# Reading a Nanobody Interface on an Antibiotic Biosynthesis Monooxygenase

Target, an antibiotic biosynthesis monooxygenase from Terriglobales (possibly one domain of it): MDHAVVLDVHMEAVPGRELELEKALLALVAPTREEPGCLTYLLHRNQEHSGRFLFYEKFRDQAALEAHLATSHFQKFAALRAAGNDPVAVVTVTKWNVVE

Binder, the starting nanobody: QVQLQESGGGLVQAGGSLRLSCAASGSVGIIVQATWYRQAPGKQREWVATMYLNGDTEYASSVEGRFTLSRDNAKNTVYLQMNSLKPEDTAVYYCNLVILYHLYWGQGTQVTVSS

The two are predicted to dock like this:
Amino acid sequence: MDHAVVLDVHMEAVPGRELELEKALLALVAPTREEPGCLTYLLHRNQEHSGRFLFYEKFRDQAALEAHLATSHFQKFAALRAAGNDPVAVVTVTKWNVVE
Amino acid sequence: QVQLQESGGGLVQAGGSLRLSCAASGSVGIIVQATWYRQAPGKQREWVATMYLNGDTEYASSVEGRFTLSRDNAKNTVYLQMNSLKPEDTAVYYCNLVILYHLYWGQGTQVTVSS
């Protein structure tokens, strides 16, 4: 279907909090893959900078992305960051269209 | 690029009401979570209330029953209705919005409750 929502999400940890961020991101992986609308959810660590991470995410459609954002696991991650000591220093989100 | 504008603060007598607004402008996506914090002079920042994407809300015990969160998705705005205000509610109130993976903080709005 050409309605898929494809994201990459680059995150860089606050210096010294790389393991904390990795743990928080890992906690998202298994529950997200269990969502009916999640087609792909892959977490990567940068080969040269251990505090830099990349999610490659694919959801069936916009409604599936919105369902993902509403899950308890995503809301918990959001709350952790909003609590005033966010382990994420940099985030960049890029949206993609499928070509092949 | 998203910017937040907080408004609705001011001076009010005890027992009065105020409605704070937190409006997002720019290329606003889905507001995933909205949280209000407050900070009184000389004190640590204190969690006040959170609204989740599904519409569920949670409140600090000190404000539960007096404060109510709501949202207007067409205006990308979250509101904090504050009733039965007490001098202890005096603080700078900060709005935090989570939009997709980005966090945005307002600059703060002063609420002063006189006895």

All structures and binding outcomes here are computed predictions; none has been measured. Residues are numbered sequentially along each chain, so the nanobody numbers don't follow an antibody scheme.

The site on the target combines helices and strands. The helices offer Leu69, Ala70, Phe74, Phe77, Ala78 and Ala79, with the charged Glu66 and Arg81 among them. The strands add Val9, Met11, Val91 and Val93, along with Glu57. It is mostly a greasy surface with a few charges.

In the starting model, the binder's CDR3 residue Tyr101 sits among target Val9, Met11, Phe74, Phe77 and Val93, and hydrogen-bonds to Tyr41 and Glu57. Binder CDR1 and CDR2 cover the helical side, around target Leu69 and Gln75. Each round below changes the best design so far and asks what follows.

## Round 1: p.Gln33Tyr/p.Leu53Phe/p.Val98Ile

What happens when CDR1 Gln33 becomes Tyr, CDR2 Leu53 becomes Phe and CDR3 Val98 becomes Ile, all at once?

Prediction: binding is stronger, and all three changes are carried forward.

Gln33 hydrogen-bonds to target Gln75 and to the backbone of Gln75 and Ala79. Tyr33 gives up those bonds but touches Ala82 as well as Ala78 and Ala79. Phe53 keeps Leu69 and Ala70, adds Glu66, and gains a bond from its own backbone to Gln75. Ile98 stays on Ala78, while Leu100 loses Val93. Larger nonpolar surface probably helps overall, but the round can't say which change matters most.

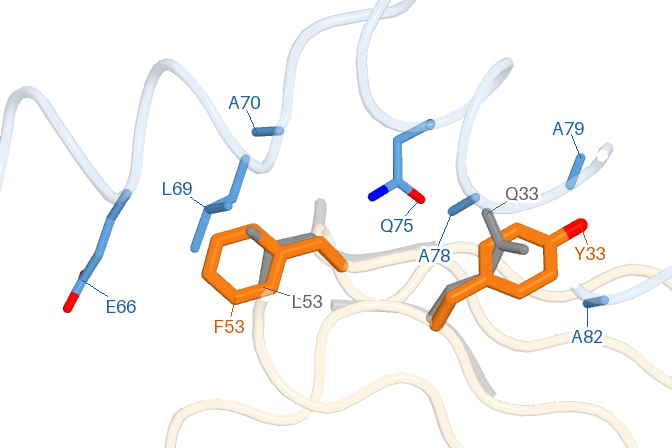
p.Gln33Tyr and p.Leu53Phe near target Glu66, Leu69, Ala70, Gln75, Ala78, Ala79 and Ala82, with the old side chains gray, the new ones orange and the target's residues blue. The close-ups each come from a single predicted structure, whose polar contacts are dashed; the text goes by what most predictions agree on, which may be fewer bonds.

## Round 2: p.Ile99Phe

CDR3 Ile99 lies beside the contact residues. Does an aromatic ring there make a difference?

Prediction: affinity is higher, and Phe99 joins the best design so far.

Neither Ile99 nor Phe99 has a steady contact with the target, and binder Ile30 even loses its contact with target Leu69. The contacts therefore don't explain the gain. An effect within the nanobody itself is possible, but the model doesn't show one directly.

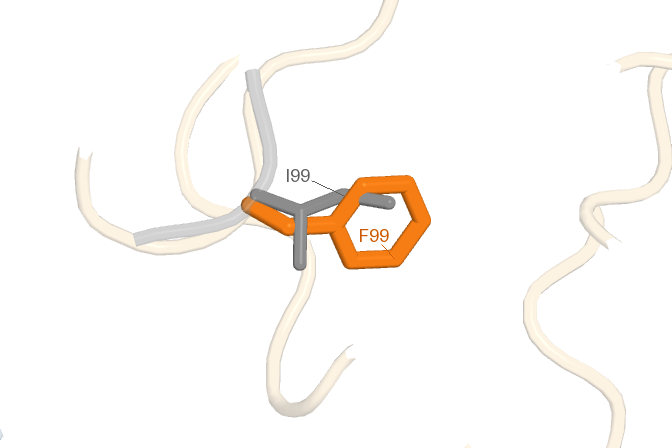
p.Ile99Phe, with no target residue close enough to be drawn.

## Round 3: p.Tyr33Leu/p.Phe53Lys/p.Asn54Ala

How does the interface respond if Tyr33 becomes Leu, Phe53 becomes Lys, and the neighboring CDR2 residue Asn54 becomes Ala?

Prediction: binding is weaker, so the best design so far keeps Tyr33, Phe53 and Asn54.

Leu33 still meets target Ala78 and Ala79 but no longer reaches Ala82. Lys53 keeps Leu69, Ala70 and the backbone bond to Gln75, yet loses Glu66. Position 54 has no steady contact before or after. Two aromatic side chains disappear together, which may account for the loss, though their shares can't be separated here.

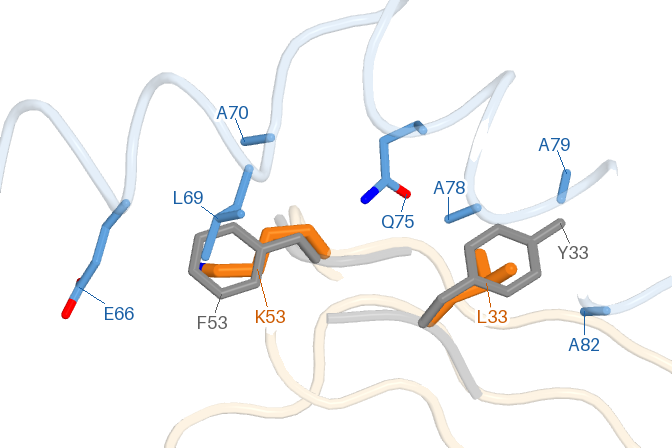
p.Phe53Lys and p.Tyr33Leu near target Glu66, Leu69, Ala70, Gln75, Ala78, Ala79 and Ala82.

## Round 4: p.Tyr52Phe

CDR2 Tyr52 rests against target Gln75. Is its hydroxyl group needed?

Prediction: affinity is about the same, and Tyr52 stays.

Phe52 makes the same contact with Gln75. The two side chains differ only by that hydroxyl, and no hydrogen bond from it to the target appears in the model. The aromatic ring is probably enough for this contact.

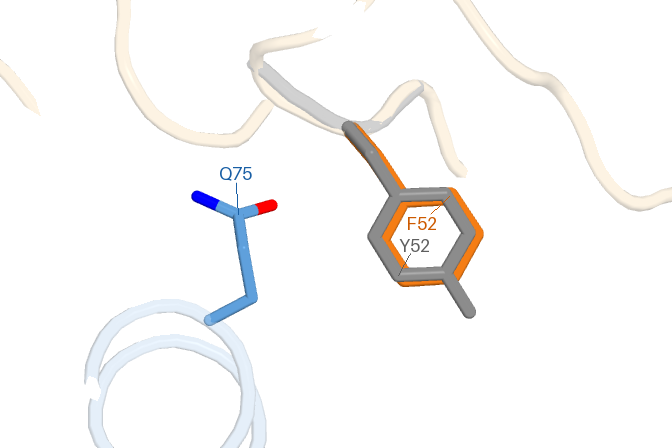
p.Tyr52Phe beside target Gln75.

## Round 5: p.Phe53Leu/p.His102Leu/p.Leu103Tyr

What if Phe53 becomes Leu while two CDR3 residues change too, His102 to Leu and Leu103 to Tyr?

Prediction: binding is far weaker, and none of the three is kept.

Beforehand, Phe53 covers target Glu66, Leu69 and Ala70, His102 lies on Val91 and Val93, and Leu103 touches Arg81. With the changes, the model can't place the binder reliably, so there are no new contacts to interpret. The combination is unfavorable, but nothing here singles out a culprit.

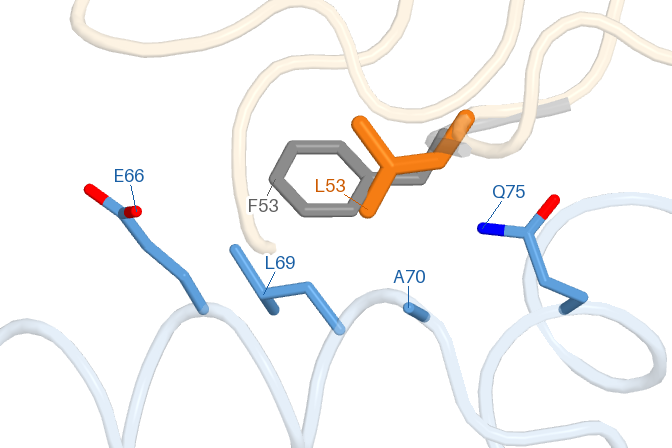
p.Phe53Leu near target Glu66, Leu69, Ala70 and Gln75.

## Round 6: p.Glu58Asp

CDR2 Glu58 carries a negative charge. Does shortening it to Asp, with the charge retained, alter anything?

Prediction: binding is essentially unchanged, and Glu58 remains.

Neither residue has a steady contact with the target. A small change that keeps the charge, away from the modelled contacts, would be expected to matter little.

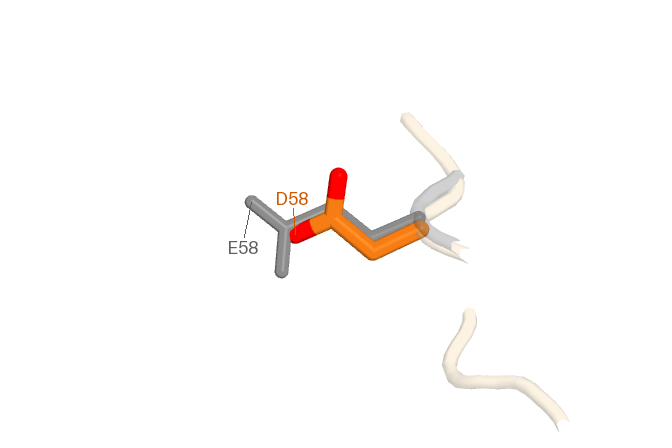
p.Glu58Asp, with no target residue close enough to be drawn.

## Round 7: p.Phe53Tyr

Can the ring at position 53 carry a hydroxyl group?

Prediction: affinity holds level, with no clear gain or loss, so Phe53 stays in the best design so far.

Tyr53 repeats every contact of Phe53: target Glu66, Leu69 and Ala70, plus the backbone bond to Gln75. The shared aromatic ring likely does the work, and the added polar group appears to be tolerated.

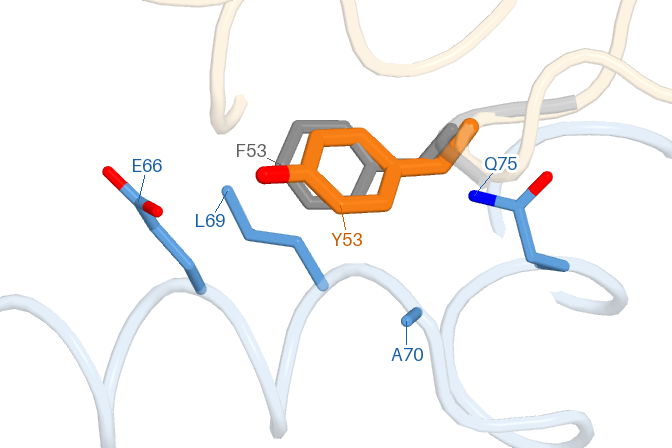
p.Phe53Tyr near target Glu66, Leu69, Ala70 and Gln75.

## Round 8: p.Leu103Trp

Near the end of CDR3, Leu103 touches target Arg81. Would a much larger aromatic side chain suit this spot?

Prediction: this change is expected to impair binding severely, and Leu103 is retained.

The model gives no dependable placement for the Trp103 design, so its contacts can't be compared with the old one. Trp is far bulkier than Leu, and limited room at this position is a plausible reason, though not one the model demonstrates.

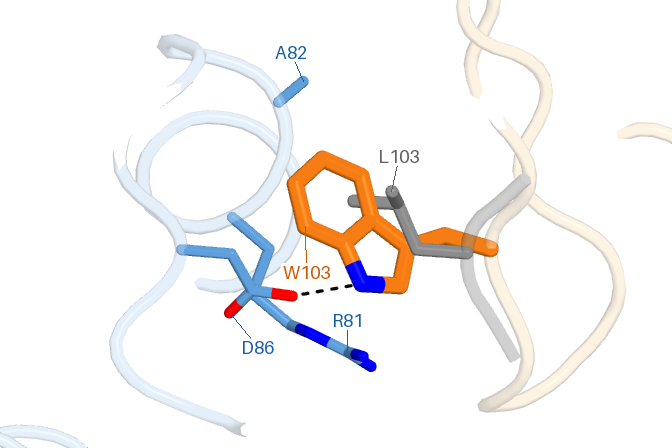
p.Leu103Trp near target Arg81, Ala82 and Asp86.

## Round 9: p.Phe53Pro

What does Pro, with its small rigid ring, do in place of Phe53?

Prediction: binding is far weaker, and Phe53 stays.

Pro53 still meets target Leu69 and Ala70 but loses Glu66 and the backbone bond to Gln75. The damage spreads to CDR1: Ile30 loses Glu66, while Val32 loses Phe74 and its own backbone bond to Gln75. Pro restricts the backbone and lacks the bulk of Phe, which may explain why neighboring contacts go too.

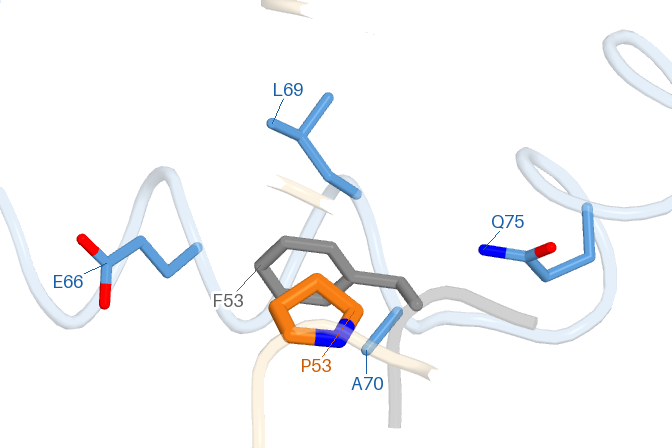
p.Phe53Pro near target Glu66, Leu69, Ala70 and Gln75.

## Round 10: p.Ile31Leu

CDR1 Ile31 has no steady target contact. Can swapping it for Leu, a side chain of equal size but different branching, have an effect?

Prediction: the change is expected to improve binding, and Leu31 enters the best design so far.

Leu31 doesn't touch the target steadily either. Its neighbor Ile30, however, regains contact with target Leu69. A small shift in CDR1 could link the two, but the contacts alone don't establish that.

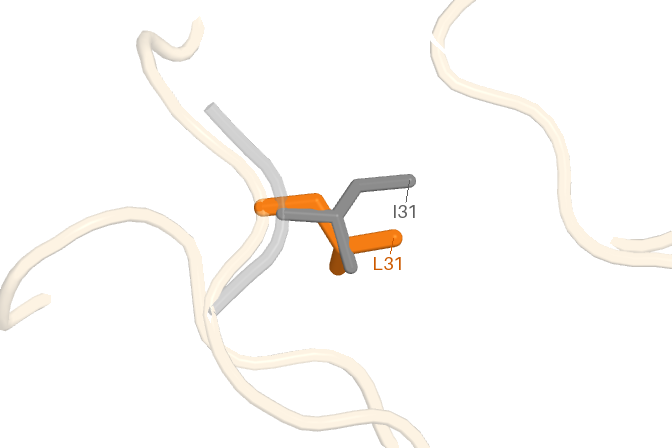
p.Ile31Leu, with no target residue close enough to be drawn.

## Round 11: p.Phe53His

His is also a ring, but smaller and more polar than Phe. Is it a fair substitute at position 53?

Prediction: affinity is lower, and Phe53 is kept.

His53 retains target Leu69, Ala70 and the backbone bond to Gln75, but Glu66 drops out of reach. The smaller, more polar ring probably covers this greasy patch less well.

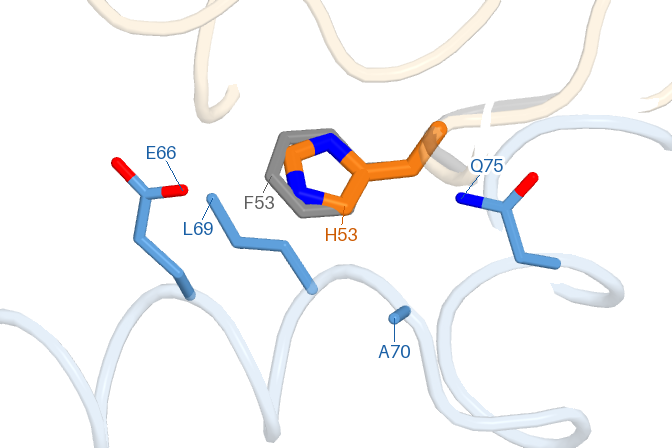
p.Phe53His near target Glu66, Leu69, Ala70 and Gln75.

## Round 12: p.Tyr52Asn/p.Ile98Asn/p.Tyr101Trp

What if Tyr52 and Ile98 both become Asn while the central Tyr101 becomes Trp?

Prediction: binding drops sharply, and all three changes are set aside.

Asn52 and Asn98 keep only marginal contact with target Gln75 and Ala78. Trp101 holds most of its greasy neighbors and adds target Leu28 and Phe55, but it loses Glu57, including the hydrogen bond. Binder Asn96 also comes away from Ala82. Small polar side chains replacing larger ones may contribute, but the three effects can't be separated.

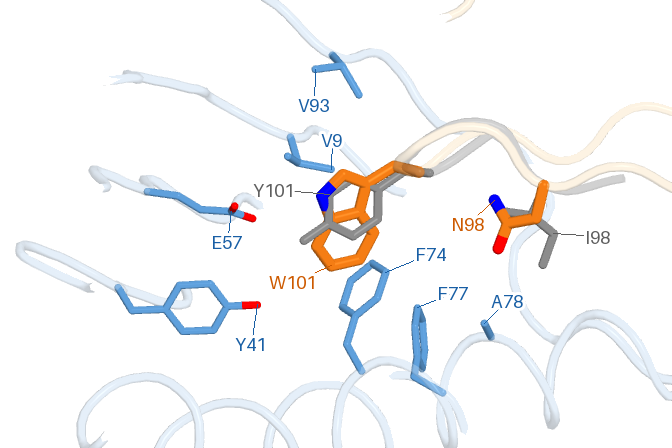
p.Tyr101Trp and p.Ile98Asn near target Val9, Tyr41, Glu57, Phe74, Phe77, Ala78 and Val93.

## Round 13: p.Phe53Asp

How does position 53 take a short, negatively charged side chain?

Prediction: affinity is far lower, and Phe53 remains.

Asp53 still touches target Leu69 and Ala70 and keeps the backbone bond to Gln75, while the contact with Glu66 is gone. A negative charge is a poor match for a greasy patch with negative Glu66 beside it, which likely adds to the loss of the ring.

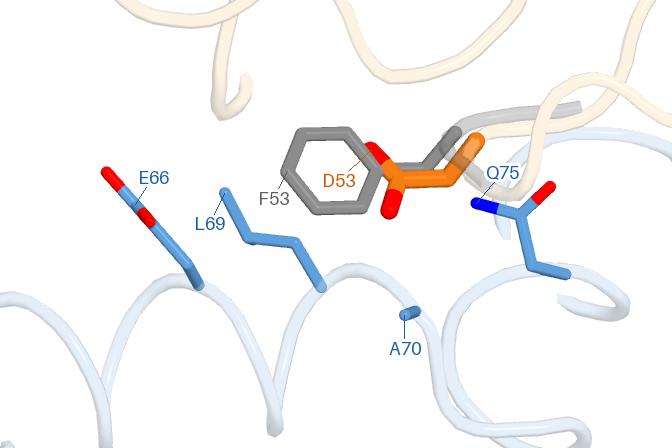
p.Phe53Asp near target Glu66, Leu69, Ala70 and Gln75.

## Round 14: p.Tyr33Arg/p.Phe53Lys/p.His102Pro

What follows when Tyr33 becomes Arg, Phe53 becomes Lys and His102 becomes Pro?

Prediction: binding is much weaker, and the best design so far is unchanged.

The original residues cover target Ala78, Ala79 and Ala82 from position 33, Glu66, Leu69 and Ala70 from position 53, and Val91 and Val93 from position 102. No trustworthy arrangement emerges for the changed design. Two positive charges replacing aromatic rings on a greasy surface could be costly, but Pro102 may share the blame.

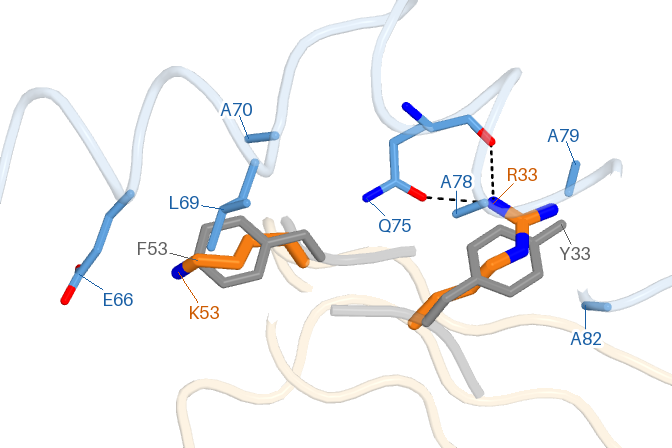
p.Phe53Lys and p.Tyr33Arg near target Glu66, Leu69, Ala70, Gln75, Ala78, Ala79 and Ala82.

## Round 15: p.Tyr101Ser

How much rests on the large side chain of Tyr101, at the center of the site?

Prediction: the change is expected to weaken binding greatly, and Tyr101 stays.

Tyr101 touches target Val9, Met11, Glu57, Phe74, Phe77 and Val93, hydrogen-bonds to Glu57, and has a backbone bond to Arg81. Ser101 keeps only Val93, and binder His102 loses Val91. Ser is probably too small to fill the space that Tyr occupies.

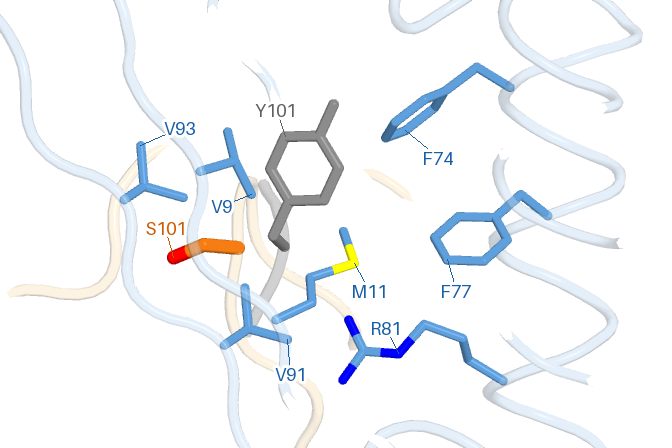
p.Tyr101Ser near target Val9, Met11, Phe74, Phe77, Arg81, Val91 and Val93.

## Round 16: p.Phe53Leu

Leu was the original residue at position 53. Does restoring it, with nothing else altered, matter?

Prediction: binding is weaker, and Phe53 holds its place.

Leu53 keeps target Leu69, Ala70 and the backbone bond to Gln75 but loses Glu66. Being greasy doesn't seem to be enough here; the larger aromatic surface is likely what Leu lacks. The drop is smaller than in round 5, where Leu53 came with two CDR3 changes.

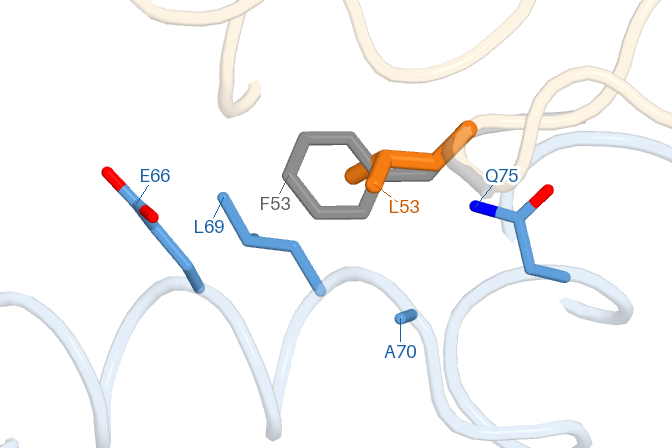
p.Phe53Leu near target Glu66, Leu69, Ala70 and Gln75.

## Round 17: p.Tyr33Leu

Round 3 tested Leu33 in company. What does it do alone?

Prediction: affinity is lower, and Tyr33 is retained.

Leu33 still meets target Ala78 and Ala79 but not Ala82. The smaller side chain probably covers less of this alanine-rich helix. Leu33 is therefore unfavorable by itself, and may have contributed to the loss in round 3.

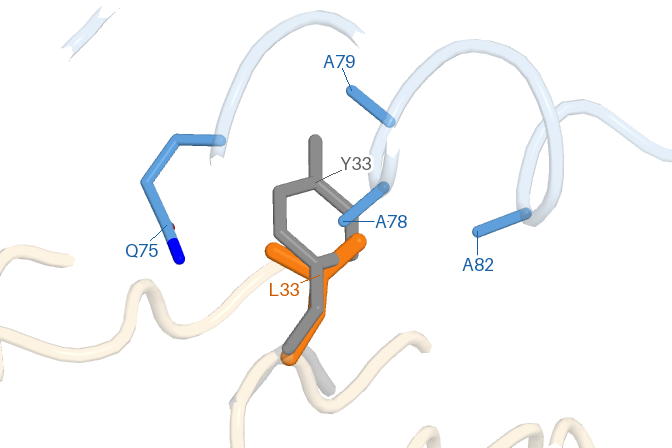
p.Tyr33Leu near target Gln75, Ala78, Ala79 and Ala82.

## Round 18: p.Tyr101Asp

Can a short, charged side chain stand in for Tyr101?

Prediction: binding is far weaker, and Tyr101 stays.

Asp101 keeps only target Val93 and loses the hydrogen bond to Glu57 and the backbone bond to Arg81. Ile98 picks up Arg81 and Ala82, but Leu100 loses Leu69 and His102 loses Val91. A small, negatively charged group is likely ill suited to a greasy pocket that also holds negative Glu57.

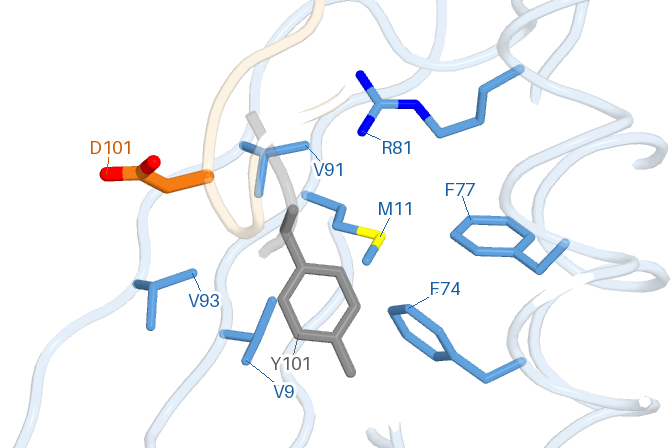
p.Tyr101Asp near target Val9, Met11, Phe74, Phe77, Arg81, Val91 and Val93.

## The best design overall

The best design is the one reached in round 10. It carries p.Gln33Tyr/p.Leu53Phe/p.Val98Ile/p.Ile99Phe/p.Ile31Leu, and its predicted binding is far stronger than that of the starting nanobody.

Final binder: QVQLQESGGGLVQAGGSLRLSCAASGSVGILVYATWYRQAPGKQREWVATMYFNGDTEYASSVEGRFTLSRDNAKNTVYLQMNSLKPEDTAVYYCNLIFLYHLYWGQGTQVTVSS

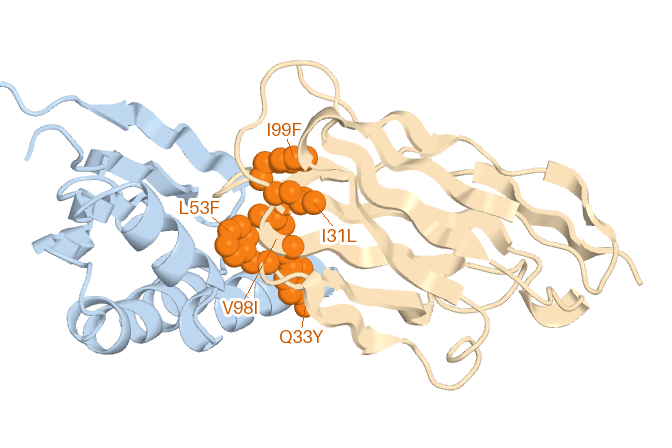
The whole final complex, with the target pale blue, the binder pale orange, and the side chains that differ from the start shown as orange spheres.

## What this target wants from a binder

The predictions favor a large aromatic residue at the center of the site. Tyr101 fills a greasy pocket and also bonds to target Glu57. Ser and Asp are each predicted to be far worse there; Trp fares badly too, but only alongside two other changes.

At position 53, the predictions favor Phe or Tyr, the only residues tried that keep contact with target Glu66 as well as Leu69 and Ala70. Leu and His are predicted to be weaker, and Pro and Asp far weaker. Lys appears only in unfavorable combinations.

At position 33, Tyr is favored over Leu on the alanine-rich helix. Arg there is tested only in a poor combination. Position 52 accepts Tyr or Phe against target Gln75.

Near target Arg81, the predictions favor keeping Leu103 and avoiding Trp. At positions 98 and 102, Ile and His belong to the best design, but their alternatives were never tested alone, so preferences there remain tentative.

Residues away from the contacts deserve attention as well. Phe99 and Leu31 are each predicted to help without steadily touching the target, for reasons the contacts leave open, while Glu58 can become Asp with little predicted effect. Overall, the predictions favor broad aromatic and greasy cover, and advise against small or negatively charged residues at positions 53 and 101.